User: The target is a DUF3990 domain-containing protein from Bacillales.

Target sequence: MQLNKYKGYHGTNENCVTSIMGEGFKIKSYSFNRAQLEQVPGDLGAGAYFYHESSENAFNFALKENKKESIRVLECDIEVDETKILDLNDQSNSEIFKQIMSNDQSLNTLKRRYVKGIGGKGRDCLDGVIIESLIHKLGQDVHLVIKDTYTPFKEKPRLSNFFNGTELCVKNKGIIKTINII

Starting minibinder: SKDEARRKRLSSMIKILIKELENPDDDDEDFVAIAKAIIIGLYTLLKNNKDFSSEELKTIDGEIERIIAKVQ

Structure prediction before any mutation:
Amino acid sequence: MQLNKYKGYHGTNENCVTSIMGEGFKIKSYSFNRAQLEQVPGDLGAGAYFYHESSENAFNFALKENKKESIRVLECDIEVDETKILDLNDQSNSEIFKQIMSNDQSLNTLKRRYVKGIGGKGRDCLDGVIIESLIHKLGQDVHLVIKDTYTPFKEKPRLSNFFNGTELCVKNKGIIKTINII
Amino acid sequence: SKDEARRKRLSSMIKILIKELENPDDDDEDFVAIAKAIIIGLYTLLKNNKDFSSEELKTIDGEIERIIAKVQ
């Protein structure tokens, strides 16, 4: 067993910090039963989201929904068996995902179905649903999904096509070894 | 080889998804559509692998046609 180590940063509201420090992160499983699906998943599926090595990105992401003075950033040590990582920056994984997403016939009909009335942004949830389908239906034991992403931050114009961060989606709370308020 | 490992991975994923589609959950309507998209994408990658024989491709293609017809 080979453990990979990551430093992850999670920005949240001060109201959530006591619960996270006391009980850990709450990680809800994705449900394929649409009647039980209360919220569409993020772009990497269901899980707790972190920025790899960037506390600044974690803070800026939290600014989207929170007052500046209410934001706290949690620094976490994440240790995970390398066989339980889905790294979408890996060429073999990214090639598969890109080919699936290029299937216009099937995916165009699905786009509207994953809009849940919150903002009407179906494209944001489809990636996460595809990832959950790959993980769950292929019987894969995935604890961590990794992907380089571009996140638009509040009041920051996009000046580049390069990714501006690496996101970690933790699907098993046991891989979060420490949680520190910074 | 890398090409052989990739071929085995893609073929295995397709076979697993075909098995999942044999008895789809009635409450999992969107998975049938998603699984079709995944299978078609994986098969496209498999066809582009020049080491794959035409007989192997015909077998997989036949299984894909069968399962797609079954699940509408």

All structures and binding outcomes here are computational estimates, and none has been measured.

The first step makes Asp28Thr and Lys36Glu in the binder. Loop residue Asp28 touches the target's Phe32 and forms a salt bridge with its Lys137, while Lys36 has no steady partner. What happens?

Model: The design comes out far behind in the prediction. Thr28 rests against target Arg34, Glu36 finds no partner, and binder Glu20 takes over Lys137. Binder Asp30 loses its bonds to Arg34 and Tyr114. This rearrangement may be costly, but neither replacement is isolated.

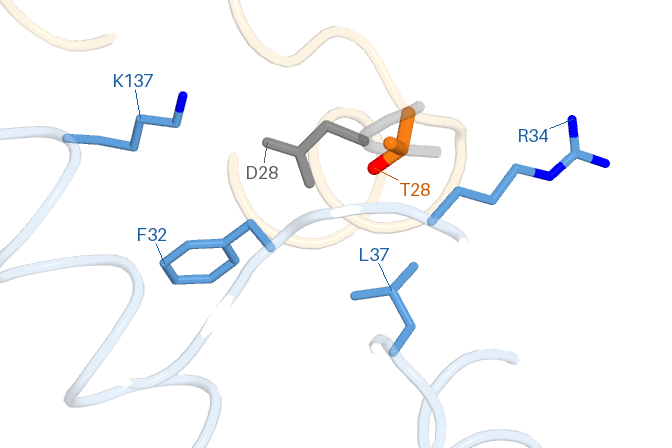
Asp28Thr near target Phe32, Arg34 and Lys137, with the old side chain gray, the new one orange and target residues blue. These views use one predicted model apiece and draw its polar contacts as dashes; only those that persist from model to model count as bonds in the text.

User: What about Asp28Glu, Phe31Leu, Ala37Val and Leu45Glu? Besides Asp28's contacts, Phe31 meets target Lys137, Ala37 meets Leu107, and Leu45 lies against Glu95, Ile96 and Gln99.

Model: The modelled interface deteriorates sharply, leaving no reliable pose. A negative charge beside target Glu95 could contribute, though all four are suspects.

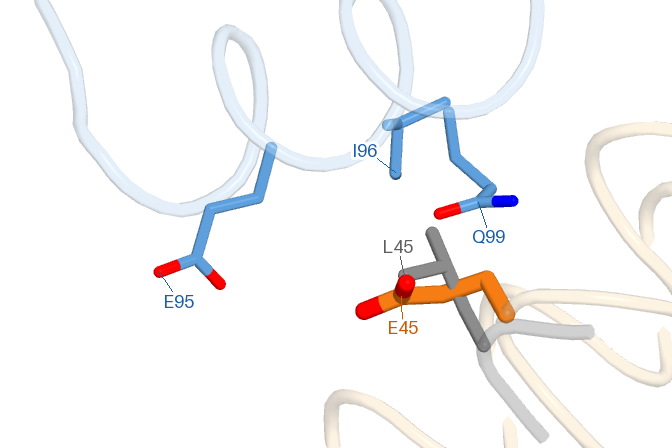
The Leu45Glu site with target Glu95, Ile96 and Gln99.

User: And Asp30Val alone? In the second helix, Asp30 forms salt bridges with target Arg34 and Arg113 and hydrogen-bonds to Tyr114.

Model: It falls well behind in the prediction. Valine touches target Leu37 and Tyr114, which in this parent apparently cannot repay the lost polar bonds.

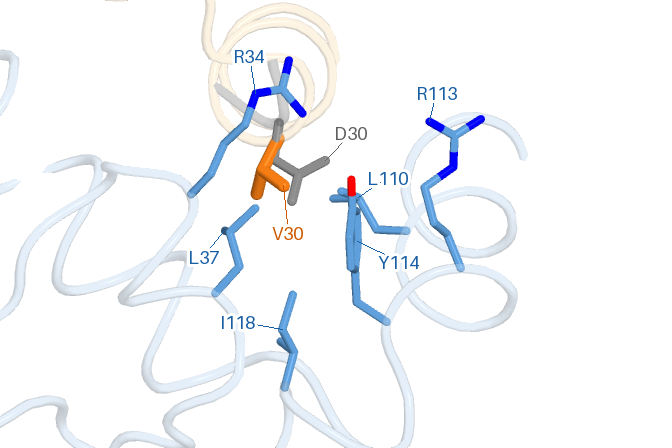
Asp30Val among target Arg34, Leu37, Arg113 and Tyr114.

User: Ile34 sits against target Leu110 and Ile130. How does Ile34Phe fare?

Model: The modelled interface deteriorates badly. The ring keeps both partners and adds target Tyr114, Leu126 and Val129, so the contacts alone don't explain it. It may be too bulky.

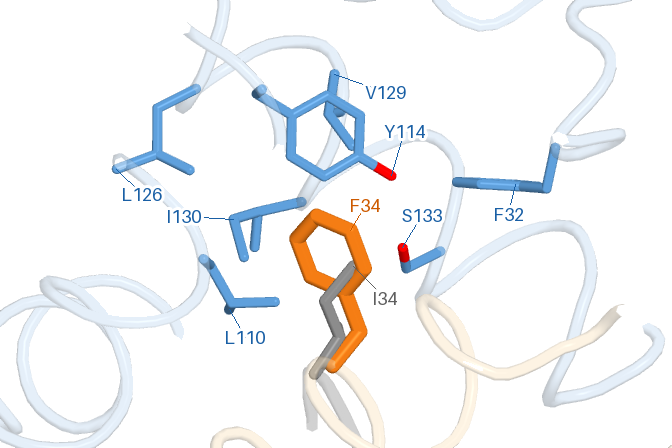
Ile34Phe with target Leu110, Tyr114, Leu126, Val129 and Ile130.

User: Next is Ala37Ile, where alanine touches target Leu107.

Model: This comes out ahead in the prediction and becomes the parent. Isoleucine spans target Ser106, Leu107 and Leu110, probably covering nonpolar surface that alanine leaves open.

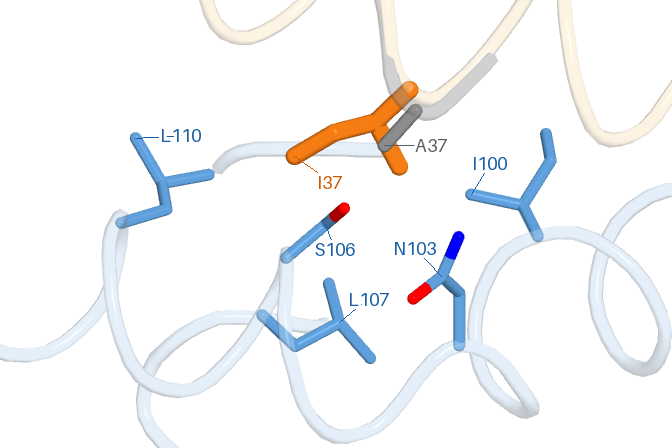
Ala37Ile beside target Ser106, Leu107 and Leu110.

User: What do Ala33Ser and Leu45Gln do? Ala33 now just grazes target Leu110, and Leu45 still meets Glu95, Ile96 and Gln99.

Model: They put the design far behind in the prediction, with no dependable pose. Both polar replacements of Leu45 accompany such a loss, suggesting a need for nonpolar character, although neither comes alone.

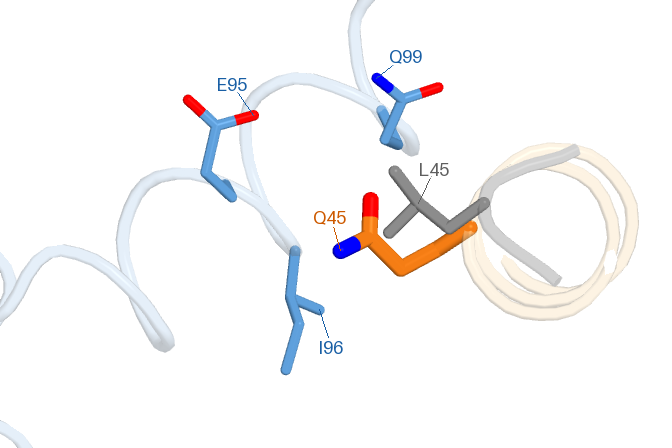
The Leu45Gln site with target Glu95, Ile96 and Gln99.

User: Consider Arg6Leu, Glu20Asp, Asp30Val and Ile38Leu. In the first helix, Arg6 pairs with target Glu95 and Glu20 brushes Lys137. Asp30 bonds to Arg34, Arg113 and Tyr114, and Ile38 touches Ile100 and Leu134.

Model: The modelled interface improves, and all four carry forward. Asp20 forms a salt bridge with target Lys137, which binder Asp28 releases. Leu6 makes only glancing contacts, Val30 meets target Leu37 and Tyr114, and Leu38 keeps isoleucine's partners. Asp30Val is costly alone, so its effect is either offset or dependent on context. No single replacement can be credited.

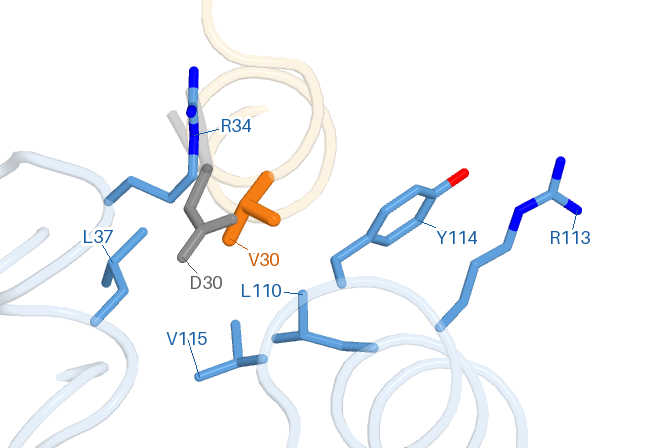
Asp30Val with target Arg34, Leu37, Arg113 and Tyr114.

User: How about Val30Tyr with Ala35Leu? Val30 lies on target Leu37 and Tyr114, while Ala35 scarcely reaches Lys137.

Model: The pair lands far behind in the prediction. Tyr30 trades valine's partners for target Thr109, Leu110 and Arg113, and Leu35 presses on Lys137. Either larger side chain might disturb the fit.

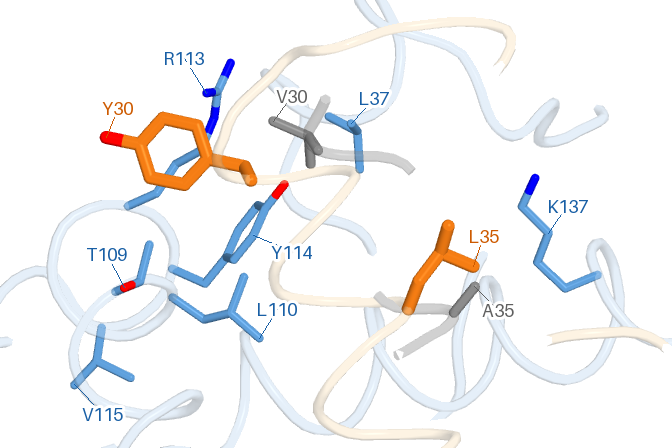
Val30Tyr and Ala35Leu near target Leu37, Thr109, Arg113, Tyr114 and Lys137.

User: Thr44 rests on target Gln99. What follows from Thr44Ile?

Model: A large deterioration of the modelled interface. Isoleucine still touches Gln99, so the contacts reveal little. Threonine's hydroxyl may suit this polar neighbor better.

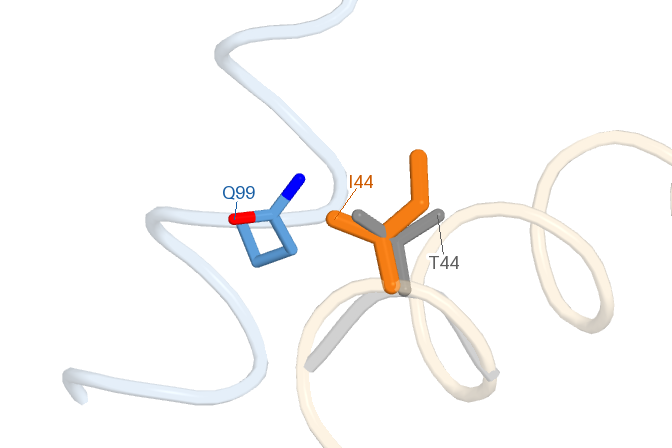
Thr44Ile beside target Gln99.

User: And Ile34Phe with Gly41Gln? Ile34 now contacts target Leu110, and Gly41 skims Gln99.

Model: The prediction puts this far behind. Phe34 touches target Ser106, Leu110, Ile130 and Ser133, and Gln41 hydrogen-bonds to Gln99 and Asn103. However, the pose shifts and binder Val30 loses both its former partners, which is consistent with crowding.

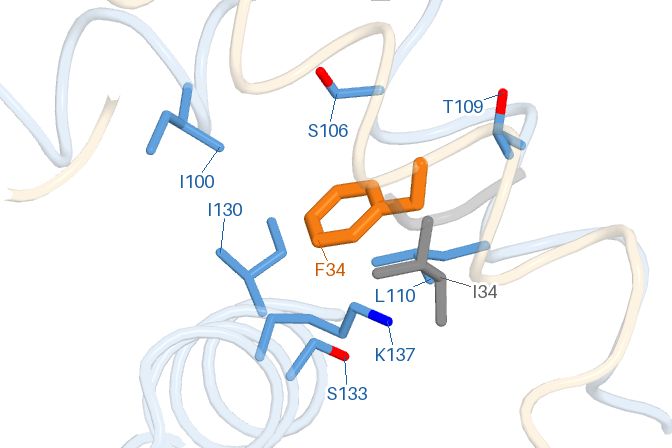
Ile34Phe among target Ser106, Leu110, Ile130 and Ser133.

User: Take Met13Gln, Asp28Asn, Ala35Pro and Leu42Phe. Met13 touches target Ile96 and Leu138, Asp28 now pairs with Arg34, Ala35 grazes Lys137, and Leu42 meets Ile96.

Model: The modelled interface deteriorates severely, and the binder's placement becomes uncertain. Proline could disrupt the second helix, and glutamine brings polarity to a nonpolar patch, but the causes can't be separated.

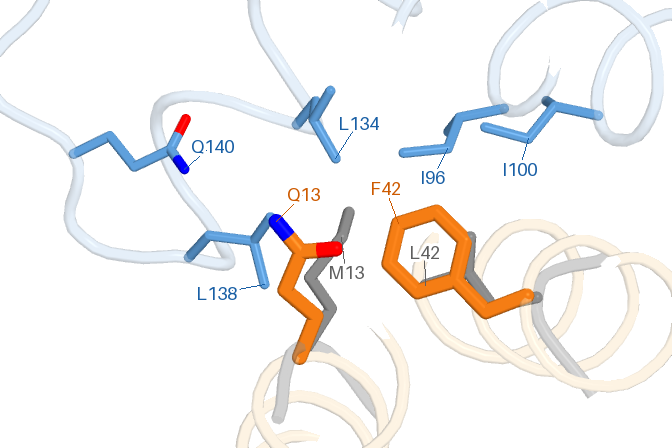
The Leu42Phe and Met13Gln sites with target Ile96, Ile100, Leu134 and Leu138.

User: What about Ala35Leu alone, given alanine's faint contact with target Lys137?

Model: It too comes out far behind in the prediction, so it could account for the loss seen alongside Val30Tyr. Leucine lies against Lys137, perhaps crowding a residue that the binder's Asp20 also engages.

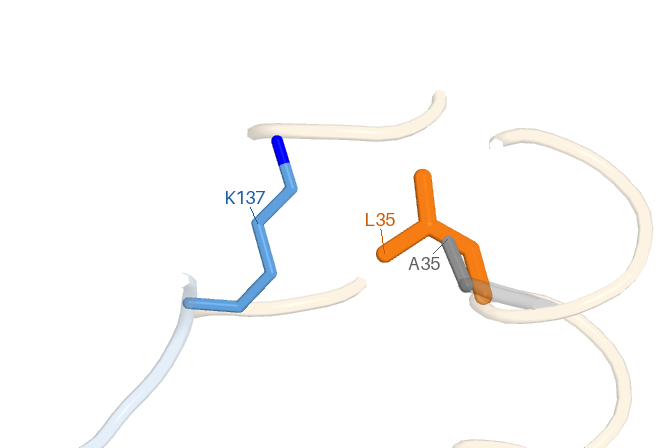
Ala35Leu beside target Lys137.

User: Leu38 touches target Ile100 and Leu134. What does Leu38Met do?

Model: The prediction is about level, so the parent keeps leucine. Methionine retains both partners and adds target Ile130 and Ser133. The site seems to accept several nonpolar side chains of similar size.

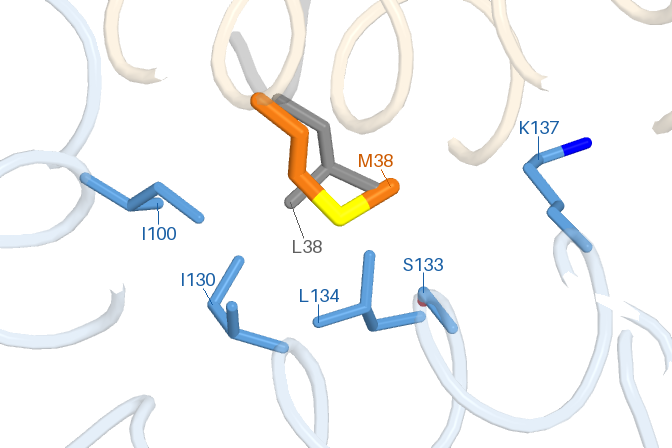
Leu38Met with target Ile100, Ile130, Ser133 and Leu134.

User: Now Leu6Met and Arg9Glu. Leu6 brushes target Ser92, Glu95 and Ile96, while Arg9 hydrogen-bonds to Ser92 and Asn93 and lies against Ile96.

Model: The modelled interface deteriorates greatly. Met6 remains marginal and Glu9 holds no steady contact, making the loss of arginine the likelier cause.

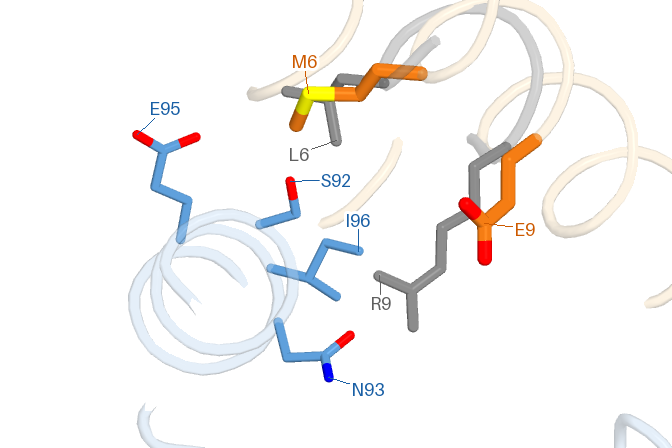
Leu6Met and Arg9Glu near target Ser92, Asn93, Glu95 and Ile96.

User: And Lys2Arg with Arg9Leu? Lys2 has no steady partner, and Arg9 has those same three.

Model: This drops far behind in the prediction, without a trustworthy pose. Leucine's side chain cannot supply arginine's hydrogen bonds, which may be why.

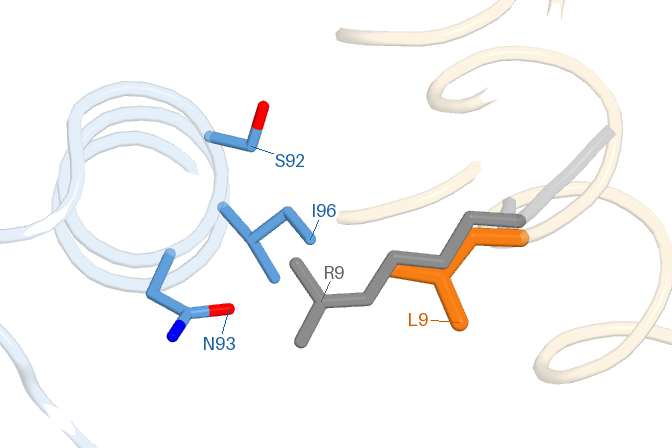
The Arg9Leu site with target Ser92, Asn93 and Ile96.

User: What if Arg9Asn alone changes the residue facing target Ser92, Asn93 and Ile96?

Model: Again the modelled interface deteriorates sharply. Asparagine merely grazes Ile96 and makes neither hydrogen bond. All three replacements suggest that this position needs arginine's reach together with its hydrogen-bond donors.

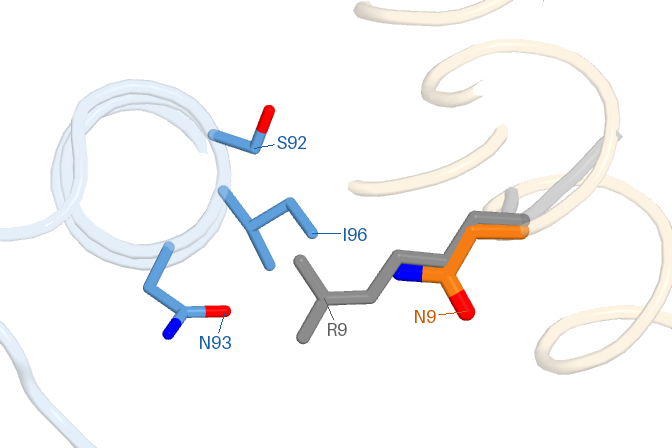
Arg9Asn facing target Ser92, Asn93 and Ile96.

User: How do Arg7Ser and Asn48Lys fare? Arg7 has no steady target contact, and Asn48 only just reaches target Gln99.

Model: They come out ahead in the prediction, and both enter the parent. Lys48 hydrogen-bonds to Gln99, while Ser7 still has no partner. Lysine's longer reach is a plausible explanation, though it isn't isolated.

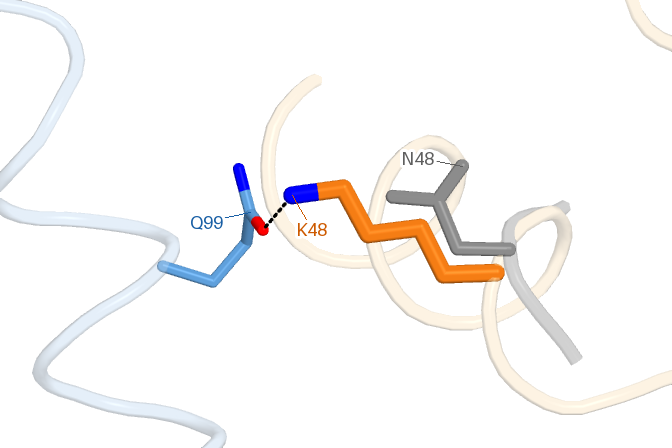
Asn48Lys beside target Gln99.

User: Consider Leu6Arg, Asp26Ala, Glu29Tyr and Val30Glu. Leu6 now rests on target Ile96, Asp26 brushes Phe32 and Asn33, Glu29 touches Tyr114, and Val30 meets Leu37 and Tyr114.

Model: The design ends up far behind in the prediction. Arg6 forms a salt bridge with target Glu95, and Glu30 forms one with Arg34, but Ala26 and Tyr29 have no steady partners. Binder Arg9 also leaves Ile96, and binder Ile37 leaves Leu107. The new charge pairs apparently don't compensate for the lost packing.

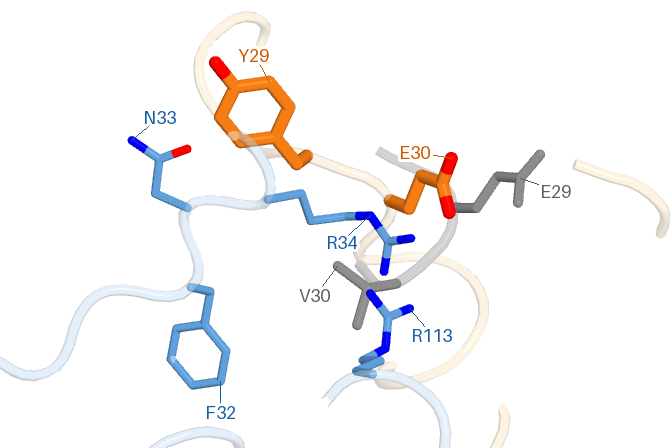
Val30Glu and Glu29Tyr near target Phe32, Asn33, Arg34 and Arg113, with the old binder laid onto the new pose.

User: Which design is best overall, and what does this target want?

Model: The best carries Arg6Leu, Arg7Ser, Glu20Asp, Asp30Val, Ala37Ile, Ile38Leu and Asn48Lys. It comes out far ahead of the start, with a confidently predicted interface.

Final sequence: SKDEALSKRLSSMIKILIKDLENPDDDDEVFVAIAKILIIGLYTLLKKNKDFSSEELKTIDGEIERIIAKVQ

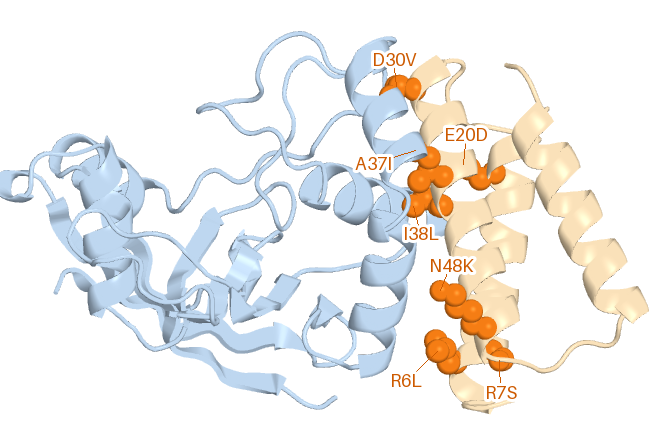
The final complex, with the target pale blue, the binder pale orange and side chains that differ from the start as orange spheres.

The predictions favor a nonpolar core of medium-sized side chains. Binder Leu10, Met13, Ile16, Leu17 and Leu45 cover target Ile96 and Leu138 between them. Ile34 and Ile37 meet target Leu110, with Ile37 also reaching Leu107, and leucine or methionine at binder position 38 covers target Ile100 and Leu134.

Around that core, they favor Arg9 bonding to target Ser92 and Asn93, Asp20 pairing with target Lys137, and Thr44 and Lys48 beside target Gln99. Val30 suits target Leu37 and Tyr114, but is favored only in combination with other replacements.

They argue against shortening Arg9, placing phenylalanine at binder position 34, enlarging Ala35 or putting isoleucine at 44, and less certainly against making Leu45 polar. Extra contacts alone do not ensure stronger predicted binding.